Scientist: How does a small helical binder cover a surface where leucines sit among charged side chains and exposed backbone? That is the problem posed by the strands and loops of this site on a bacterial DUF1653 domain-containing protein.

The target is: MHNVVVGGLYRHYKGKLYKVINIARHSETLEFMVIYQALYNSTFGNNTIWTRPLTMFVEEIDLQTHQQRFELISKPSNLLRK

The starting minibinder, 84 residues long, is: MSEEEKRELLAYFDSLAYVRREVMLRVVDAAMEDPKEAAKIRDEMLKPGVFNLTKEQFNKLAQVLYEEYMKENGGGAAPLILPN

Folding the sequences together gives this model.
């Protein structure tokens, strides 16, 4: 299901923060891909842009607690509109 | 706060990547409606390795950004208050 908030701030279950910048289709498989950007620096670079299938982005990591791999923390702000 | 500190905080903000500036302004926008919720979002951002700011510095910067926003949009608003 497509219930990912584009522009949303998400926390990965390990504590790292990301902003979803868009939803795309994989050109070969046609599956939906979440395009998201790290709010941290790492050995892969500063604020690296990542992608993964939508199904993996929205999955639960624990069926008993229903813990989400990514939890929505906040929706986009209007203050950055030029 | 002093004018020098204000200038330093704004220079820091202007040096940030777009995604970081957007997320910081998100806290200011949230604080206008629900300061406690805004503080929760701020605390997620202040975890180690993200912004390298103290809570005090973050709150001061948020106040400065709010004041600049209000000045550009007609001013005349209640002070922005974020819990410690």
């Amino acid at each position: 299901m497509h219930n990912v908030v584009v522009g949303g701030l998400y926390r990965h279950y390990k504590g790292k923060l990301y902003k979803v910048i868009n939803i795309a289709r994989h050109s070969e498989t046609l599956e939906f891909m979440v395009i998201y950007q790290a709010l941290y620096n790492s050995t892969f670079g500063n604020n690296t842009i990542w992608t993964r299938p939508l199904t993996m982005f929205v999955e639960e990591i624990d069926l008993q607690t229903h813990q989400q791999r990514f939890e929505l923390i906040s929706k986009p702000s209007n203050l950055l509109r030029k | 706060m002093s004018e020098e500190e204000k200038r330093e905080l704004l220079a820091y903000f202007d040096s940030l990547a777009y995604v970081r500036r957007e997320v910081m302004l998100r806290v200011v926008d949230a604080a206008m409606e629900d300061p406690k919720e805004a503080a929760k979002i701020r605390d997620e951002m202040l975890k180690p390795g993200v912004f390298n700011l103290t809570k005090e510095q973050f709150n001061k910067l948020a106040q400065v950004l709010y004041e600049e926003y209000m000045k550009e949009n007609g001013g005349g608003a209640a002070p922005l208050i974020l819990p410690n």

Colleague: The structures, like the effect of each substitution, come from a model's predictions rather than from measurement. Each candidate is built on and compared with the baseline, the best design so far.

Scientist: What about V to D at position 19 with V to Y at position 23, in the binder's second helix? V19 rests on target K19, Q37, L39 and N47, and V23 on target L9 and L39.

Colleague: That is a predicted loss, with no reliable placement of the binder. A charge or a bulky ring may fit poorly beside those leucines, but neither substitution is isolated.

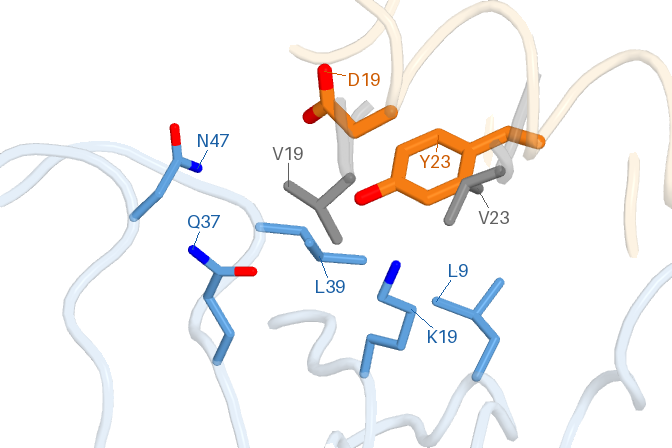
Binder V19 to D and V23 to Y near target L9, K19 and L39, with old side chains gray, new ones orange and target residues blue. Dashes in these pictures mark polar contacts in a single prediction; the text counts only contacts that most of the models share.

Scientist: And E to L at position 22 with E to M at position 44? E22 forms a salt bridge with target K19 and touches L80, while E44, in the third helix, pairs with target R11.

Colleague: Together they are expected to hurt badly, and the pose becomes uncertain. Removing the acidic partners of two basic target residues is the likely cost.

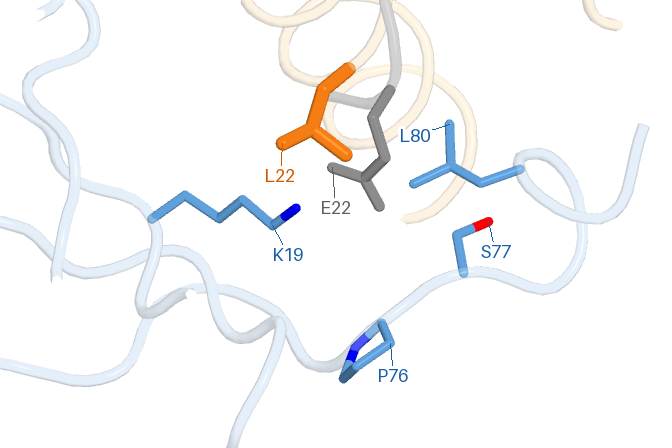
Binder E22 to L beside target K19, P76, S77 and L80.

Scientist: Suppose only that partner of target K19 changes, E to I at position 22.

Colleague: Binding is far less likely, by the model, and no dependable pose emerges. Isoleucine cannot form a salt bridge, and its branching also suits helices less well.

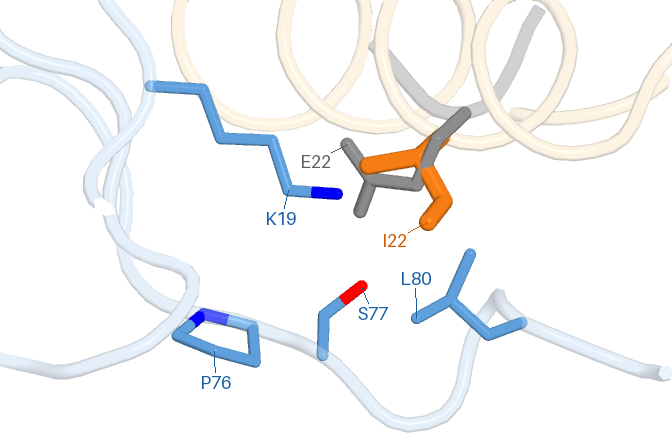
Binder E22 to I beside target K19, P76, S77 and L80.

Scientist: Then E to L at position 22 alone, facing the same residues?

Colleague: Again a large predicted loss, without a trustworthy pose. Leucine sits comfortably in helices, so the missing charge better explains both results.

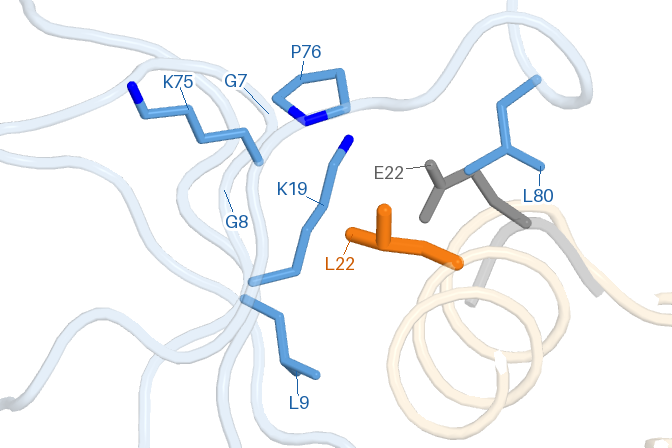
Binder E22 to L among target L9, K19, P76 and L80.

Scientist: What of M to F at position 32, in the second helix? The methionine only grazes target L79.

Colleague: It is expected to hurt a great deal, leaving the binder's placement unresolved. So faint a contact doesn't explain that.

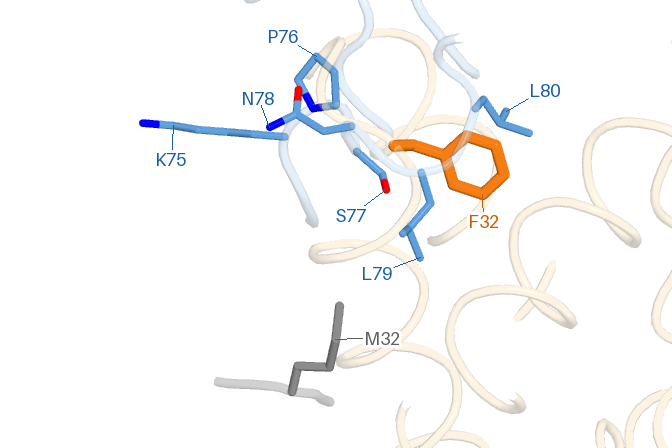
Binder M32 to F, laid onto the earlier pose near target S77, N78 and L79.

Scientist: Take P to N at position 48, in the third helix. The proline makes no lasting contact with the target.

Colleague: That gives a large predicted gain and becomes the baseline. N48 lies against target L17 and binder V50 meets target L39, although hydrogen bonds from binder R20 to target N47 and binder R26 to target S74 disappear. Replacing the rigid proline may let this segment settle onto the target.

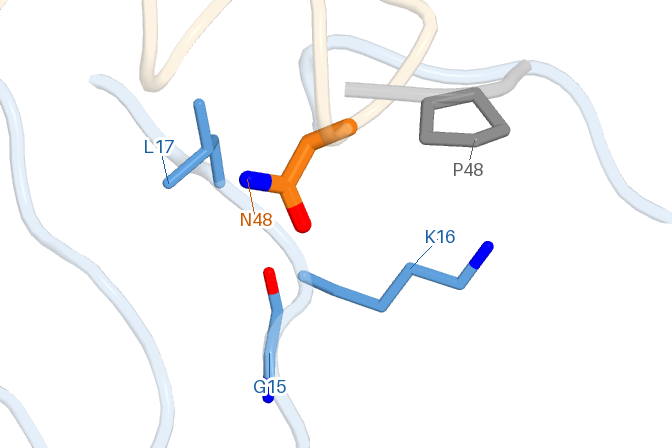
Binder P48 to N near target G15, K16 and L17, with the old binder laid onto the new pose.

Scientist: How about R to M at position 20 with I to V at position 41? R20 leans on target L39 and hydrogen-bonds to target N41, while binder I41 just brushes target L9, I73 and S74.

Colleague: The model makes this candidate much less likely to bind and cannot place it securely. Methionine cannot reproduce arginine's hydrogen bonding, though the smaller valine could matter too.

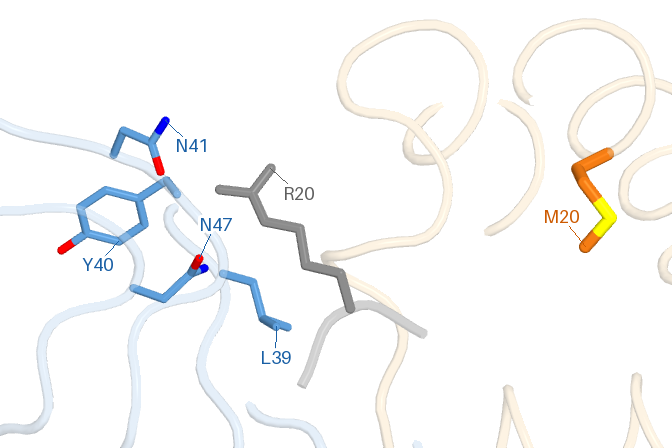
Binder R20 to M, laid onto the earlier pose near target L39, N41 and N47.

Scientist: And E to S at position 44? The glutamate now touches target L17 as well as pairing with R11.

Colleague: A large predicted loss follows, with no clear pose. Serine is short and neutral, so it probably gives up both the packing and the salt bridge.

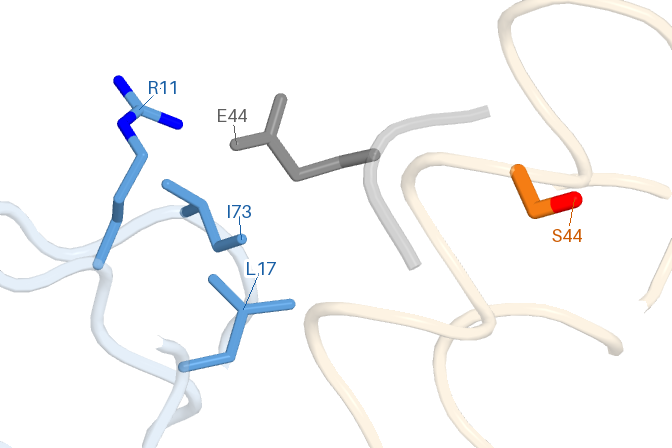
Binder E44 to S, laid onto the earlier pose near target R11, L17 and I73.

Scientist: What does D to K at position 29 do? That second-helix aspartate sits against target S77 and L79.

Colleague: It is expected to hurt. Lysine keeps both contacts, and binder R20 regains its hydrogen bond to target N47, so the contacts offer no explanation. Positive charge may be unwelcome near the target's basic tail.

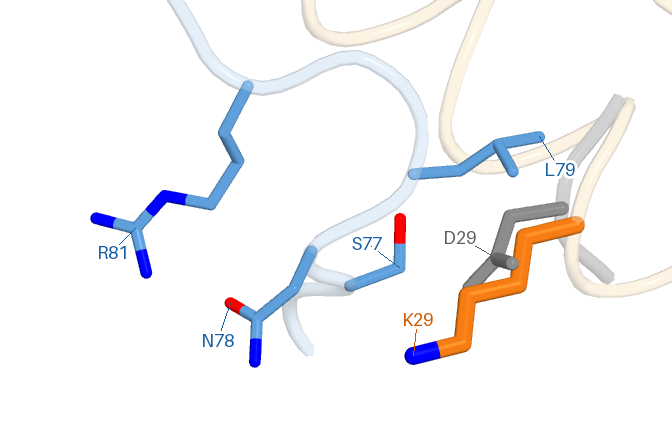
Binder D29 to K beside target S77, N78, L79 and R81.

Scientist: Consider V to Q at position 19 with N to S at position 48. The valine covers target K19, Q37, L39 and N47, and the asparagine touches target L17.

Colleague: This pair is less likely to bind, by the model. S48 still reaches target L17, while Q19 hydrogen-bonds to target K19 and touches I21 but leaves the valine's other partners. Binder R20 and V50 add contacts, and E44 loses target L17. The lost valine packing may matter, but the effects can't be separated.

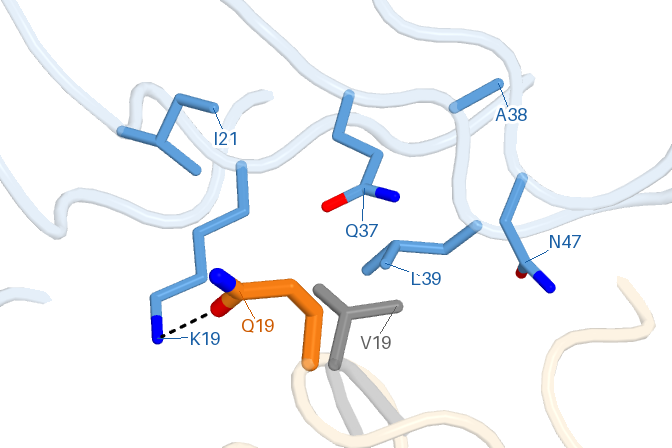
Binder V19 to Q among target K19, I21, Q37, L39 and N47.

Scientist: What about R to Q at position 20, where arginine meets target L39 and N41?

Colleague: The predicted loss is large. Glutamine only skims target L39 and N47, suggesting that polarity is not enough without arginine's reach or charge.

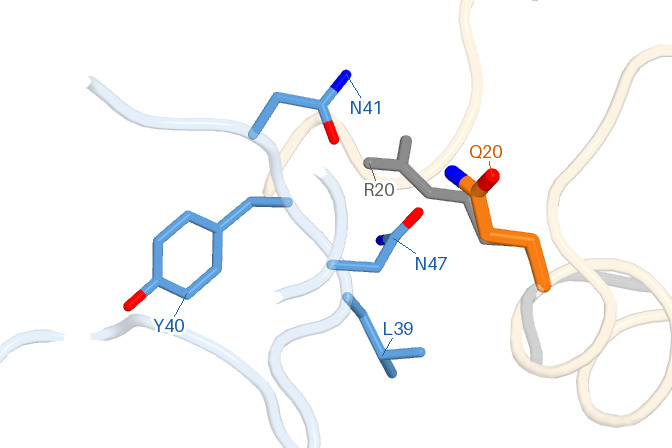
Binder R20 to Q beside target L39, Y40, N41 and N47.

Scientist: And N to G at position 48, opposite target L17?

Colleague: That is expected to hurt severely, and the pose is unreliable. Glycine has no side chain to pack and may loosen the helix, so merely being rid of proline seems insufficient.

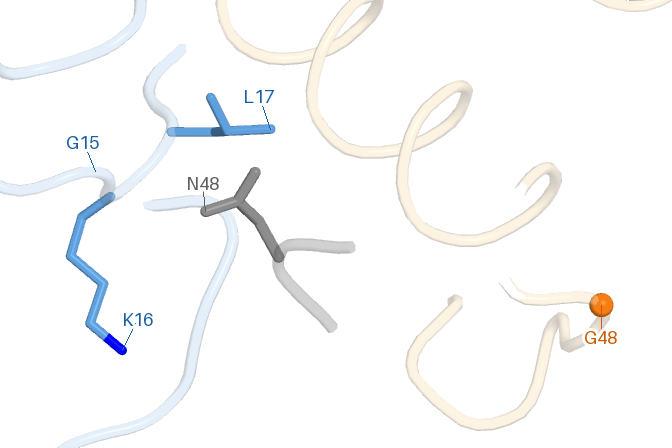
Binder N48 to G, laid onto the earlier pose near target G15, K16 and L17.

Scientist: How does R to M at position 26 fare? This second-helix arginine hydrogen-bonds to the backbone of target G7, S74 and K75, touches K75 and P76, and lies near the positive K19.

Colleague: It is more likely to bind, by the model, so M26 joins N48 in the baseline. Methionine nestles against target G8, L9, S74, P76 and S77. That packing, with relief from charge repulsion, apparently outweighs the lost hydrogen bonds.

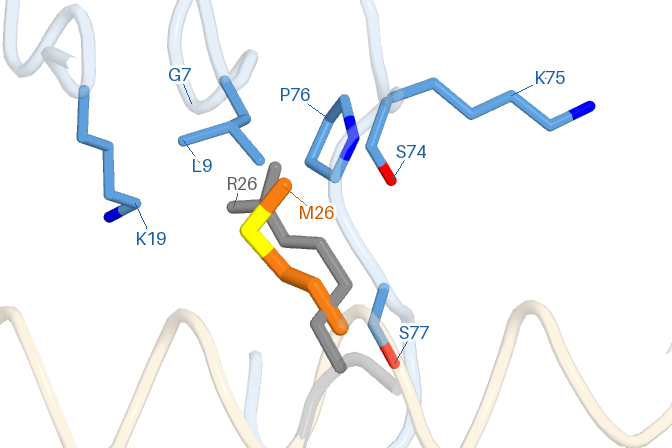
Binder R26 to M among target G7, L9, K19, S74 and P76.

Scientist: On that baseline, what of R to Q at position 20 with N to G at position 48? R20 still meets target L39 and N41, and N48 target L17.

Colleague: The result is a large predicted loss. Q20 scarcely reaches target N47, G48 has no stable contact, and binder E44 slips off target L17. M26 doesn't appear to compensate for two substitutions that each fare badly alone.

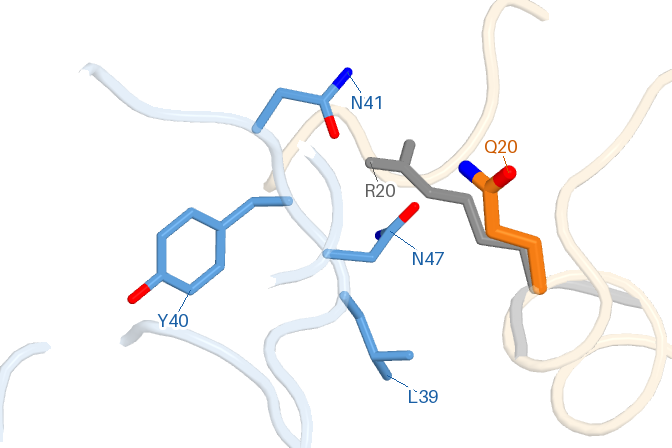
Binder R20 to Q near target L39, Y40, N41 and N47.

Scientist: What if the neighbor of target L17 changes from N to W at position 48?

Colleague: The prediction is essentially unchanged, and N48 stays. Tryptophan lies on target G15 and K16 and hydrogen-bonds to the G15 backbone, perhaps trading one foothold on that strand for another.

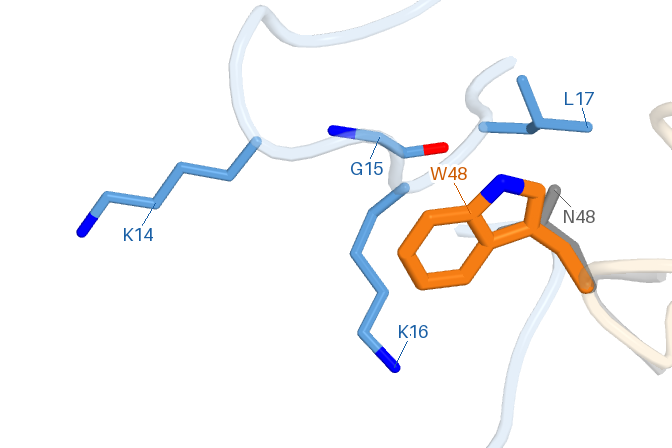
Binder N48 to W beside target K14, G15, K16 and L17.

Scientist: And Y to L at position 69, in the fourth helix, where tyrosine rests on target L79?

Colleague: It is expected to make little difference, so the baseline keeps Y69. Leucine touches the same residue, suggesting that this contact needs no aromatic ring.

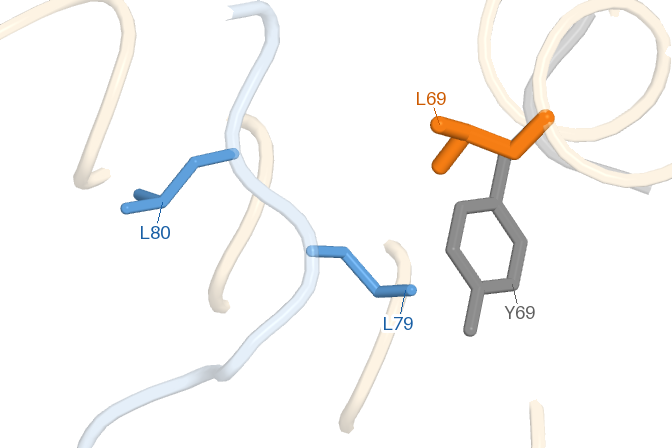
Binder Y69 to L beside target L79 and L80.

Scientist: What about M to W at position 26? The methionine contacts target G8, L9, S74, P76 and S77.

Colleague: By the model, binding becomes far less likely. Tryptophan touches target G7, K19 and P76, losing the other partners. Binder D29 and Y69 gain hydrogen bonds to the backbone of target L79, and Y69 reaches L80, yet the ring is probably too bulky to sit where methionine does.

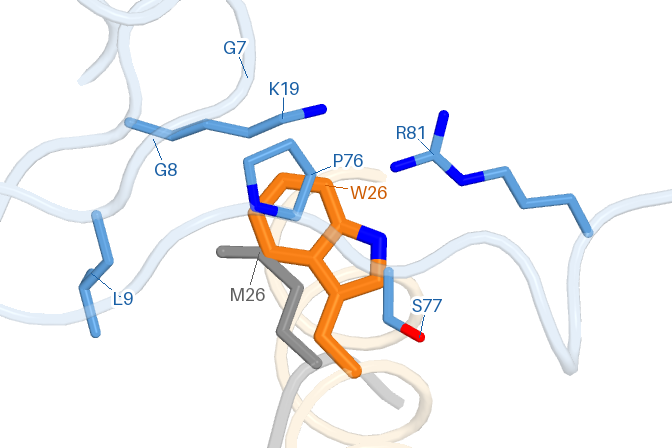
Binder M26 to W among target G7, L9, K19, P76 and S77.

Scientist: Take I to F at position 41, in the third helix, where isoleucine lightly touches target L9, I73 and S74.

Colleague: That brings a predicted loss. Phenylalanine presses on target I73 and S74, but binder E44 loses its packing against target R11, as does V50 against target L39. The ring may improve its own contact by displacing others.

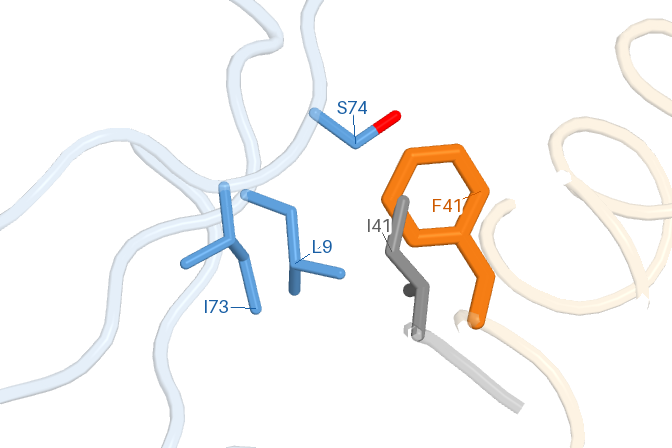
Binder I41 to F beside target L9, I73 and S74.

Scientist: And Y to E at position 18 with R to Q at position 21? Both are in the second helix, and neither consistently touches the target.

Colleague: They are expected to help, and both enter the baseline. Neither new residue makes a steady contact either. Binder M26 adds target K75, and binder D29 trades a hydrogen bond to target S77 for one to the N78 backbone. Those shifts don't clearly explain the gain. A more negative binder may suit this basic site, but neither substitution can be credited alone.

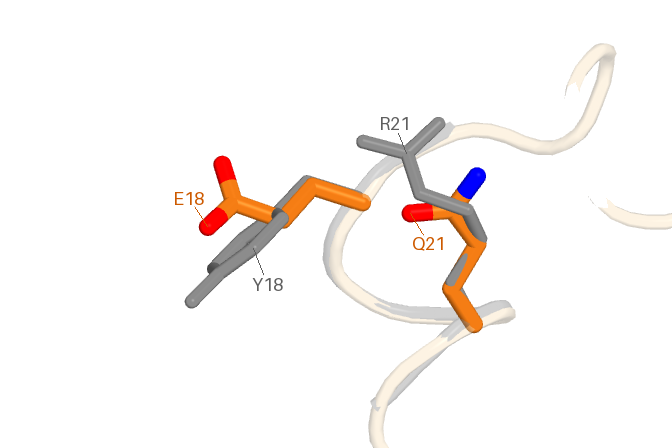
Binder Y18 to E and R21 to Q, with no target residue close enough to be drawn.

Scientist: Which design ranks best overall?

Colleague: That candidate does, with a large predicted gain over the start and a confidently modelled interface. It carries Y to E at position 18, R to Q at position 21, R to M at position 26 and P to N at position 48.

Its sequence is: MSEEEKRELLAYFDSLAEVRQEVMLMVVDAAMEDPKEAAKIRDEMLKNGVFNLTKEQFNKLAQVLYEEYMKENGGGAAPLILPN

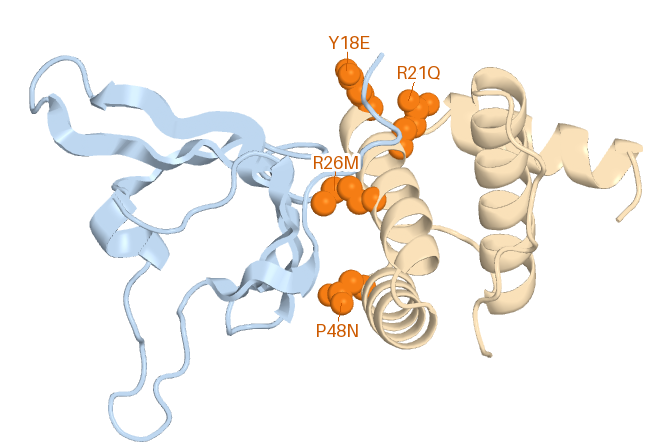
The whole final complex, with the target pale blue, the binder pale orange and side chains that differ from the start as orange spheres.

Scientist: So what does this target want from a binder?

Colleague: The predictions favor glutamates at binder positions 22 and 44 to pair with target K19 and R11, and arginine at 20 to reach target L39 and N41. Position 26 does best with a flexible, uncharged methionine between target L9 and P76. Position 48 needs a side chain that meets the target strand from G15 to L17, as asparagine and tryptophan do.

Around these, binder V19, V23 and V50 cover target L39, M45 meets target L9, and L25, V28 and Y69 gather on target L79, with leucine serving about as well at 69. The model also prefers aspartate to lysine at 29, and favors E18 and Q21 together.

It disfavors removing either salt bridge, glutamine at 20, proline or glycine at 48, and the aromatic replacements at 26, 32 and 41. Polar residues at 19 also look risky, though they appear only alongside other substitutions.